Engineer: The target is a DUF3846 domain-containing protein from Mycolicibacter.

Target sequence: MTDTCISALVLYADSAAIPYPSQLNPDVERYHAIVGGYIESVRLTMPDGTQAAMYVNEEGKLDGLPVNPVATLLVRTLNLHIGKQDIVGTVVIVGVDGCEDADVPGAVVSVVQQLHVELRIAGYVRTLRERGER

Starting nanobody, numbered sequentially: QVQLQESGGGLVQAGGSLRLSCTYSGQIAGIIALGWFRQAPGKERETVATIQRLVGAVQYADAVKGRFTISRDNAKDTVYLEMNSLKPEDTAVYYCASSSDGLDEGDFANWGQGTQVTVSS

Modelled complex:
Amino acid sequence: MTDTCISALVLYADSAAIPYPSQLNPDVERYHAIVGGYIESVRLTMPDGTQAAMYVNEEGKLDGLPVNPVATLLVRTLNLHIGKQDIVGTVVIVGVDGCEDADVPGAVVSVVQQLHVELRIAGYVRTLRERGER
Amino acid sequence: QVQLQESGGGLVQAGGSLRLSCTYSGQIAGIIALGWFRQAPGKERETVATIQRLVGAVQYADAVKGRFTISRDNAKDTVYLEMNSLKPEDTAVYYCASSSDGLDEGDFANWGQGTQVTVSS
Repeated sequence: MTDTCISALVLYADSAAIPYPSQLNPDVERYHAIVGGYIESVRLTMPDGTQAAMYVNEEGKLDGLPVNPVATLLVRTLNLHIGKQDIVGTVVIVGVDGCEDADVPGAVVSVVQQLHVELRIAGYVRTLRERGER
Repeated sequence: QVQLQESGGGLVQAGGSLRLSCTYSGQIAGIIALGWFRQAPGKERETVATIQRLVGAVQYADAVKGRFTISRDNAKDTVYLEMNSLKPEDTAVYYCASSSDGLDEGDFANWGQGTQVTVSS
């Protein structure tokens, strides 16, 4: 009998590094430790029907956690029903296989990485614009 | 904020083809979808086609299915509308627009100035 680890994507609200999957044990206590509290699940669906889940701190807005821009845009991209809500704090993204957590889909990782890069470029462009009068 | 600029409009004979381009700039990461819309004189503006920017899913109005193709080139921050088998009924000002949330026409909050397409019989 072996412990099962899965490939998951942990997104911090303000990380500069390109996010990539890491191995973790897919249990609720591990998710609580990563997000910093009790969790709430947000469904993510690719156009081809591929499913993923994002675990977020269910009290994150009440606790004043910072907006997570990549997670927010990912939800707006892959869950059109949820509207313009911000996602806050550290999140964990996993795949879904029936009722089980599974490896995060590569297509979801790609969307996350593209959003991360685009947001870093946008911040850099804003910085150059602010410096352009020097 | 997002800026959009259409190009490629013009006069074309019925049965002809035309390719519209729309370049977008600004807060690109926030763009969930791009779309082409059109408004003929005296008519309400209507959706022509939409594309989700990152995942590439497309939708078309029934009137243009099989004749028009929406596509994007994310390296050039450009969305295209390839229009084939054009009819005089396709005459309109064509607008490019972007949505930061949702795919319904009311979700598209940023608009270009439009480009005229005129199809002569």

Analyst: Every structure and binding outcome here is a computational prediction, not a measurement.

Engineer: I'm considering Q52F, in the binder's CDR2. Does it bind better or worse than the starting sequence?

Analyst: Far worse, by prediction. Q52 only grazes the target's T77 and L80, and with phenylalanine the model cannot place the binder reliably. A rigid ring may fit poorly here, but there are no dependable contacts to confirm that.

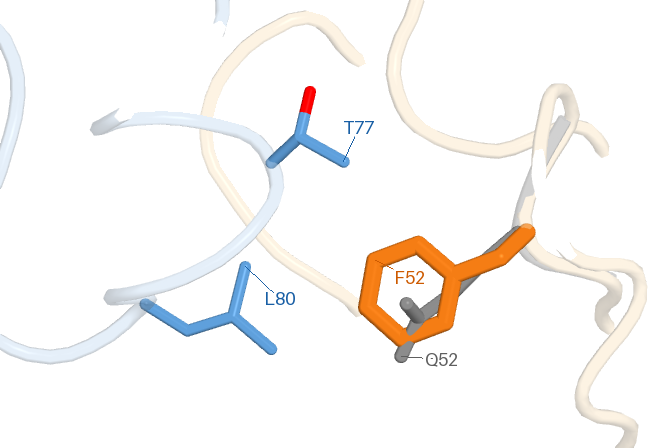
Q52F laid onto the earlier pose near target T77 and L80, with the old side chain gray, the new one orange and target residues blue. In every panel, a dashed line is a polar contact in that particular model; the description keeps to bonds found in a majority of the models.

Engineer: Is Q52L an upgrade or a downgrade?

Analyst: A predicted downgrade. The binder adopts a different pose, with L52 against the target's E118, I121 and A122 instead of near T77 and L80. Hydrophobicity alone seems insufficient to hold the original arrangement.

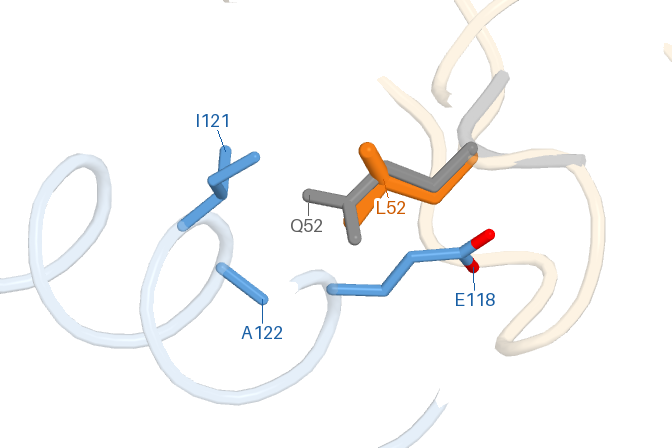
Q52L, with the old binder laid onto the new pose, near target E118, I121 and A122.

Engineer: Would Q52R make the binder better?

Analyst: Probably, yes. Where glutamine made glancing contact, arginine hydrogen-bonds to the backbone of target T77 and rests against L80. Its long stem and polar tip plausibly suit both jobs. The binder's L54 also gains contact with T77. This mutant becomes the parent sequence.

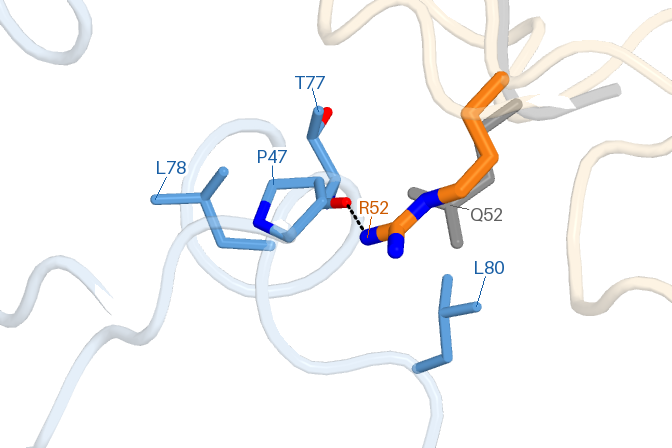
Q52R beside target P47, T77, L78 and L80.

Engineer: Does the binder do better with R52N?

Analyst: No, it is predicted to bind far worse. Asparagine keeps the hydrogen bond to T77 but loses L80. The binder's V55 picks up T77, while its L54 loses T77 and Q114. The hydrogen bond apparently isn't enough without arginine's reach.

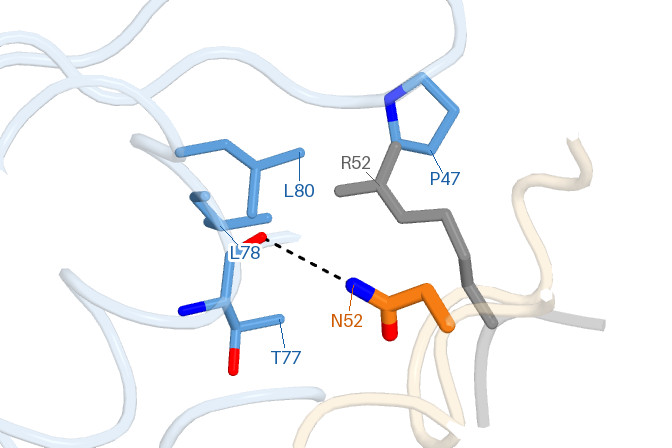
R52N beside target P47, T77, L78 and L80.

Engineer: What would you expect from R52F together with S100L in CDR3?

Analyst: Expect much weaker binding. In the parent sequence, R52 engages T77 and L80, and S100 brushes target K84. The mutant has no trustworthy pose. That echoes the earlier phenylalanine at 52, though S100L may contribute.

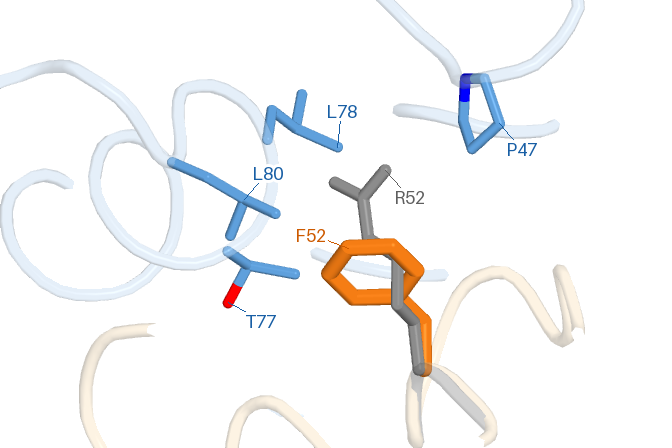
R52F laid onto the earlier pose, near target P47, T77, L78 and L80.

Engineer: Any binding benefit from G30F in CDR1 with D101G in CDR3?

Analyst: Yes, a predicted benefit. G30 hardly reaches target L73, whereas phenylalanine settles against both L73 and L119, a natural match for a hydrophobic ring. Meanwhile, D101G gives up a salt bridge with K84, and the binder's L54 loses T77 and Q114. The new packing may outweigh those losses, but neither swap is tested alone. Both join R52 in the parent sequence.

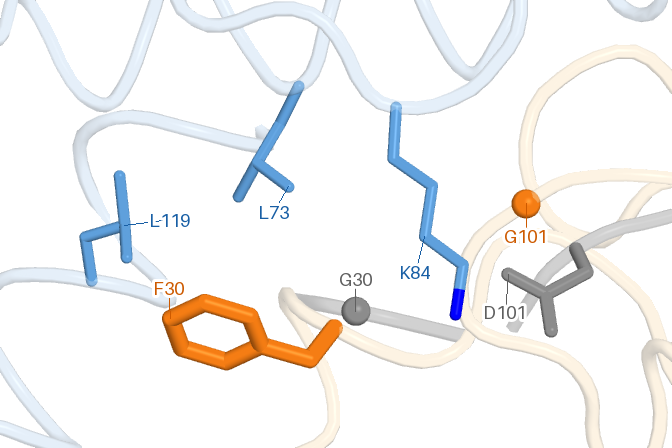
G30F and D101G with target L73, K84 and L119.

Engineer: Is R52K with L103D in CDR3 better or worse than the parent sequence?

Analyst: Worse; modelled binding drops. Lysine hydrogen-bonds to the backbone of target R76 and T77 but leaves L80. Aspartate at 103 also loses the contact leucine made with L80. In CDR1, I32 trades T77 for L73, and I28 loses E118. Uncovering L80 is a plausible cost, shared between the swaps.

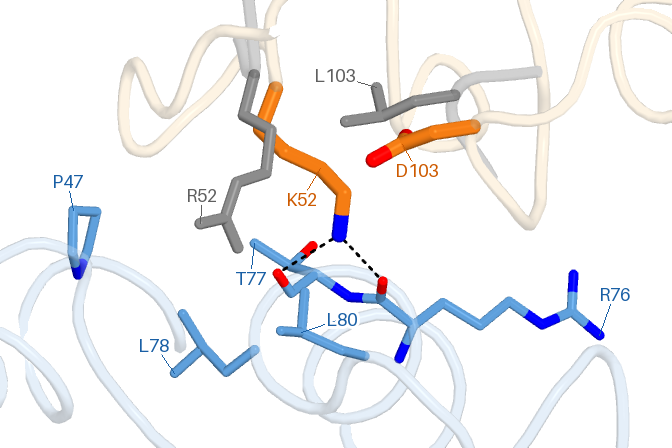
R52K and L103D near target P47, R76, T77, L78 and L80.

Engineer: Upgrade or downgrade for A29G, in CDR1?

Analyst: A large downgrade in the prediction. Alanine's methyl group nestles against target E118 and L119, while glycine only skims L73, L115 and E118. Removing the methyl probably costs close packing and may loosen the loop.

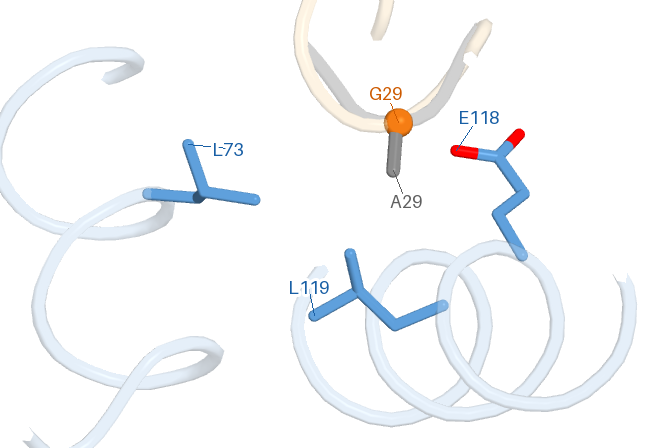
A29G beside target L73, E118 and L119.

Engineer: Would F30Y with L54M in CDR2 improve the binder?

Analyst: Probably not; it looks worse. Tyrosine retains phenylalanine's contacts with L73 and L119. Methionine keeps leucine's contacts with target V111 and L115, and adds T77 and Q114. The contacts therefore don't explain the decline, and either swap could be responsible.

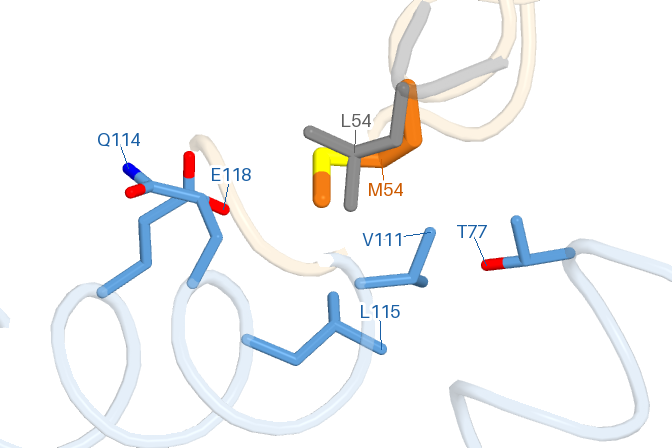
L54M among target T77, V111, Q114, L115 and E118.

Engineer: Does it bind better with A109E, in CDR3?

Analyst: Yes, the prediction is better. Alanine has no lasting contact with the target, but glutamate lies along K84 and forms a salt bridge with it. The binder's D107 also gains a backbone hydrogen bond to K84, and I32 shifts from T77 to L73. Pairing with lysine's positive charge likely helps. E109 enters the parent sequence.

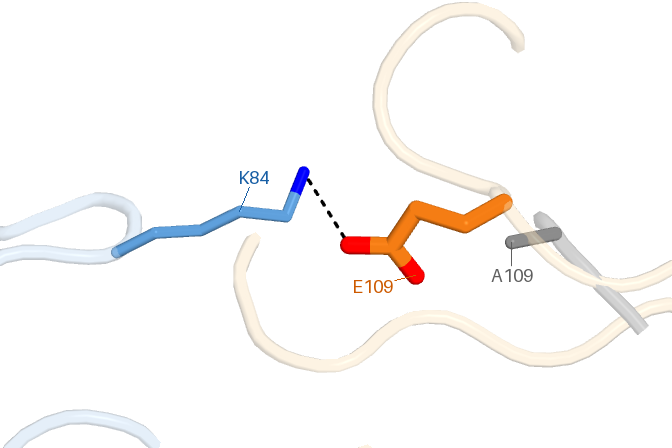
A109E beside target K84.

Engineer: What should I expect from A29I with F30V?

Analyst: Much weaker binding, likely. Isoleucine keeps alanine's contacts and adds L73, but valine loses the ring's hold on L73 and L119. Elsewhere, the binder's I32 moves back to T77, L54 replaces V55 against T77, and S100 trades its backbone hydrogen bond to R76 for a hydrogen bond to K84. Losing the ring is a plausible cause, though isoleucine's bulk could also disturb the fit.

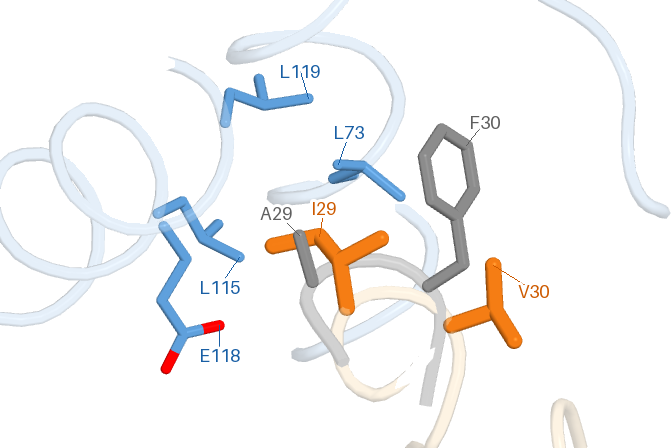
A29I and F30V near target L73, L115, E118 and L119.

Engineer: Is there any benefit from D104R, in CDR3?

Analyst: No predicted benefit, no harm. Neither side chain keeps in contact with the target, which may be why the charge reversal is tolerated. The binder's G101 loses a backbone hydrogen bond to K84 and D107 loses its salt bridge there, without evident cost. The parent sequence keeps D104.

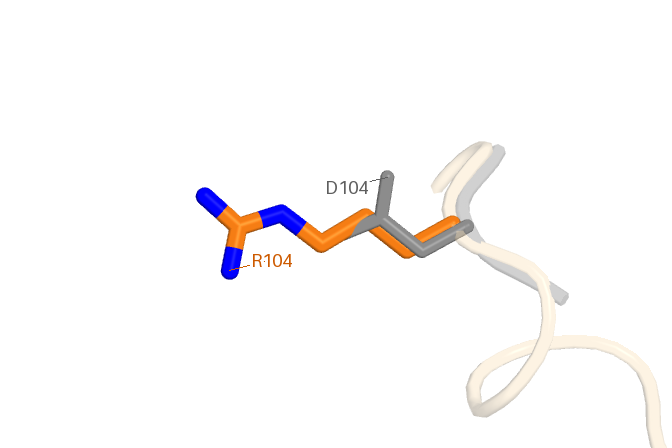
D104R, with no target residue close enough to be drawn.

Engineer: Better or worse with F30W and, in CDR3, D107L?

Analyst: Worse, according to the model. Tryptophan retains L73 and L119 and reaches target T72 too. Leucine at 107 keeps the backbone hydrogen bond to K84 but replaces the salt bridge with nonpolar contact, and G101 loses its bond to K84. Similar losses were tolerated with D104R, so they may not be the explanation. The larger ring or the leucine itself could be unfavorable.

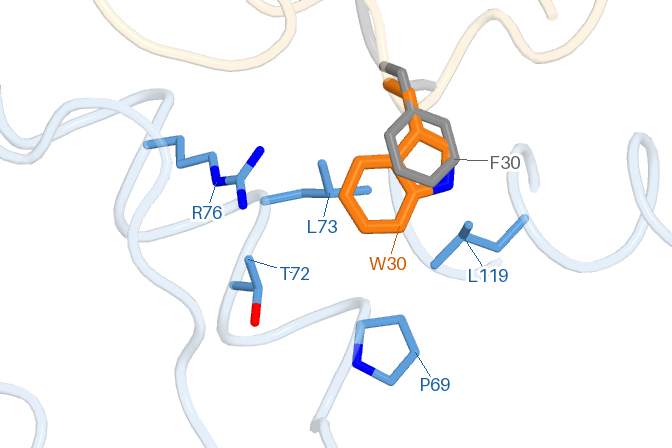
F30W near target P69, T72, L73, R76 and L119.

Engineer: Is L103D with E109D an upgrade or a downgrade?

Analyst: A computed downgrade. D103 scarcely meets L80, where leucine sat snugly. The shorter D109 keeps the salt bridge to K84 but no longer lies along it. The binder's V55 gains target M46, but I32 loses L73, and G101 and D107 lose their backbone bonds to K84. Both mutants containing L103D fare worse, suggesting that L80 prefers a hydrophobic neighbor, although that swap never appears alone.

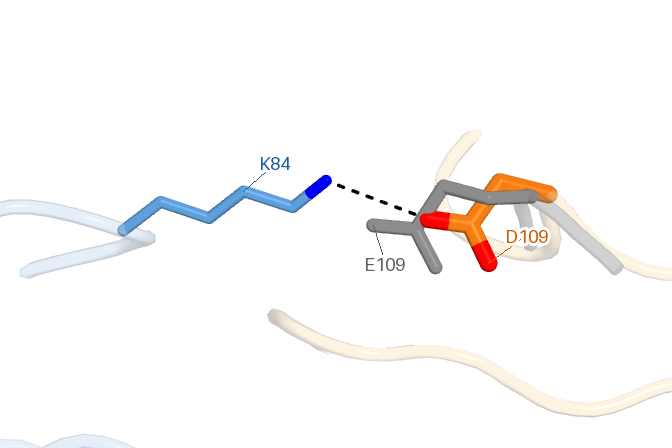
E109D beside target K84.

Engineer: Would F30G with R52H make the binder better?

Analyst: Probably not; it looks far worse. Glycine gives up L119 and only grazes L73. Histidine loses the hydrogen bond to T77 and hardly meets L80. The binder's I32 and V55 lose L73 and T77 respectively, and S100 again trades R76 for K84. Weakening both CDR1 and CDR2 packing probably accounts for the drop.

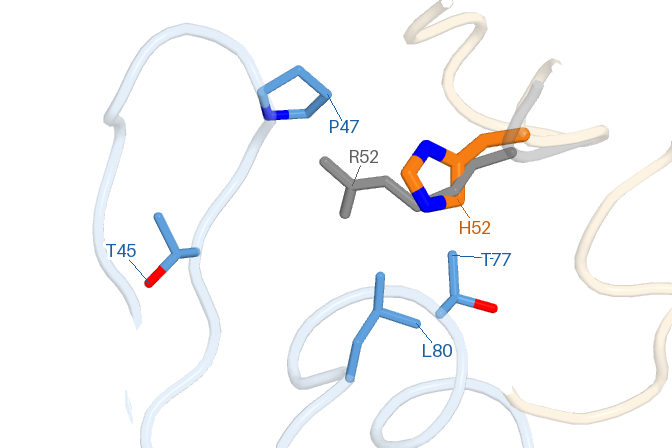
R52H near target T45, P47, T77 and L80.

Engineer: Which design comes out best overall?

Analyst: The one carrying G30F, Q52R, D101G and A109E. It is predicted to bind far better than the starting nanobody, with a confidently modelled interface.

Its sequence is: QVQLQESGGGLVQAGGSLRLSCTYSGQIAFIIALGWFRQAPGKERETVATIRRLVGAVQYADAVKGRFTISRDNAKDTVYLEMNSLKPEDTAVYYCASSSGGLDEGDFENWGQGTQVTVSS

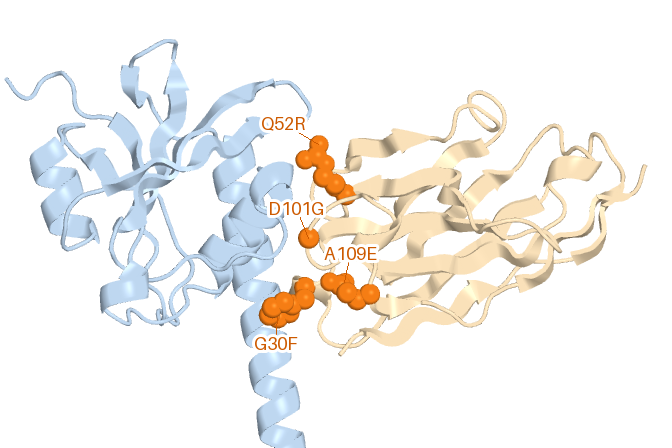
The final complex, with the target pale blue, the binder pale orange and side chains that differ from the start as orange spheres.

Engineer: So what does this target want from a binder?

Analyst: The predictions favor hydrophobic cover for its helical leucines, with well-placed polar contacts alongside. In CDR1, that means alanine at 29 against target E118 and L119, phenylalanine at 30 against L73 and L119, and I32 against L73 and R76.

In CDR2, they favor arginine at 52, the only residue tried there that both bonds to the T77 backbone and presses against L80. The binder's R53 pairs with target E118, L54 covers V111 and L115, and V55 and A57 meet P47, though 53, 55 and 57 are never varied.

In CDR3, they favor leucine at 103 beside L80 and glutamate at 109 beside K84, which D107 also engages. Position 104 tolerates either charge.

They disfavor glycine at 29 and phenylalanine, leucine or asparagine at 52. With less certainty, since the swaps come in pairs, they disfavor aspartate at 103 and replacing F30. Extra contacts alone do not ensure better predicted binding.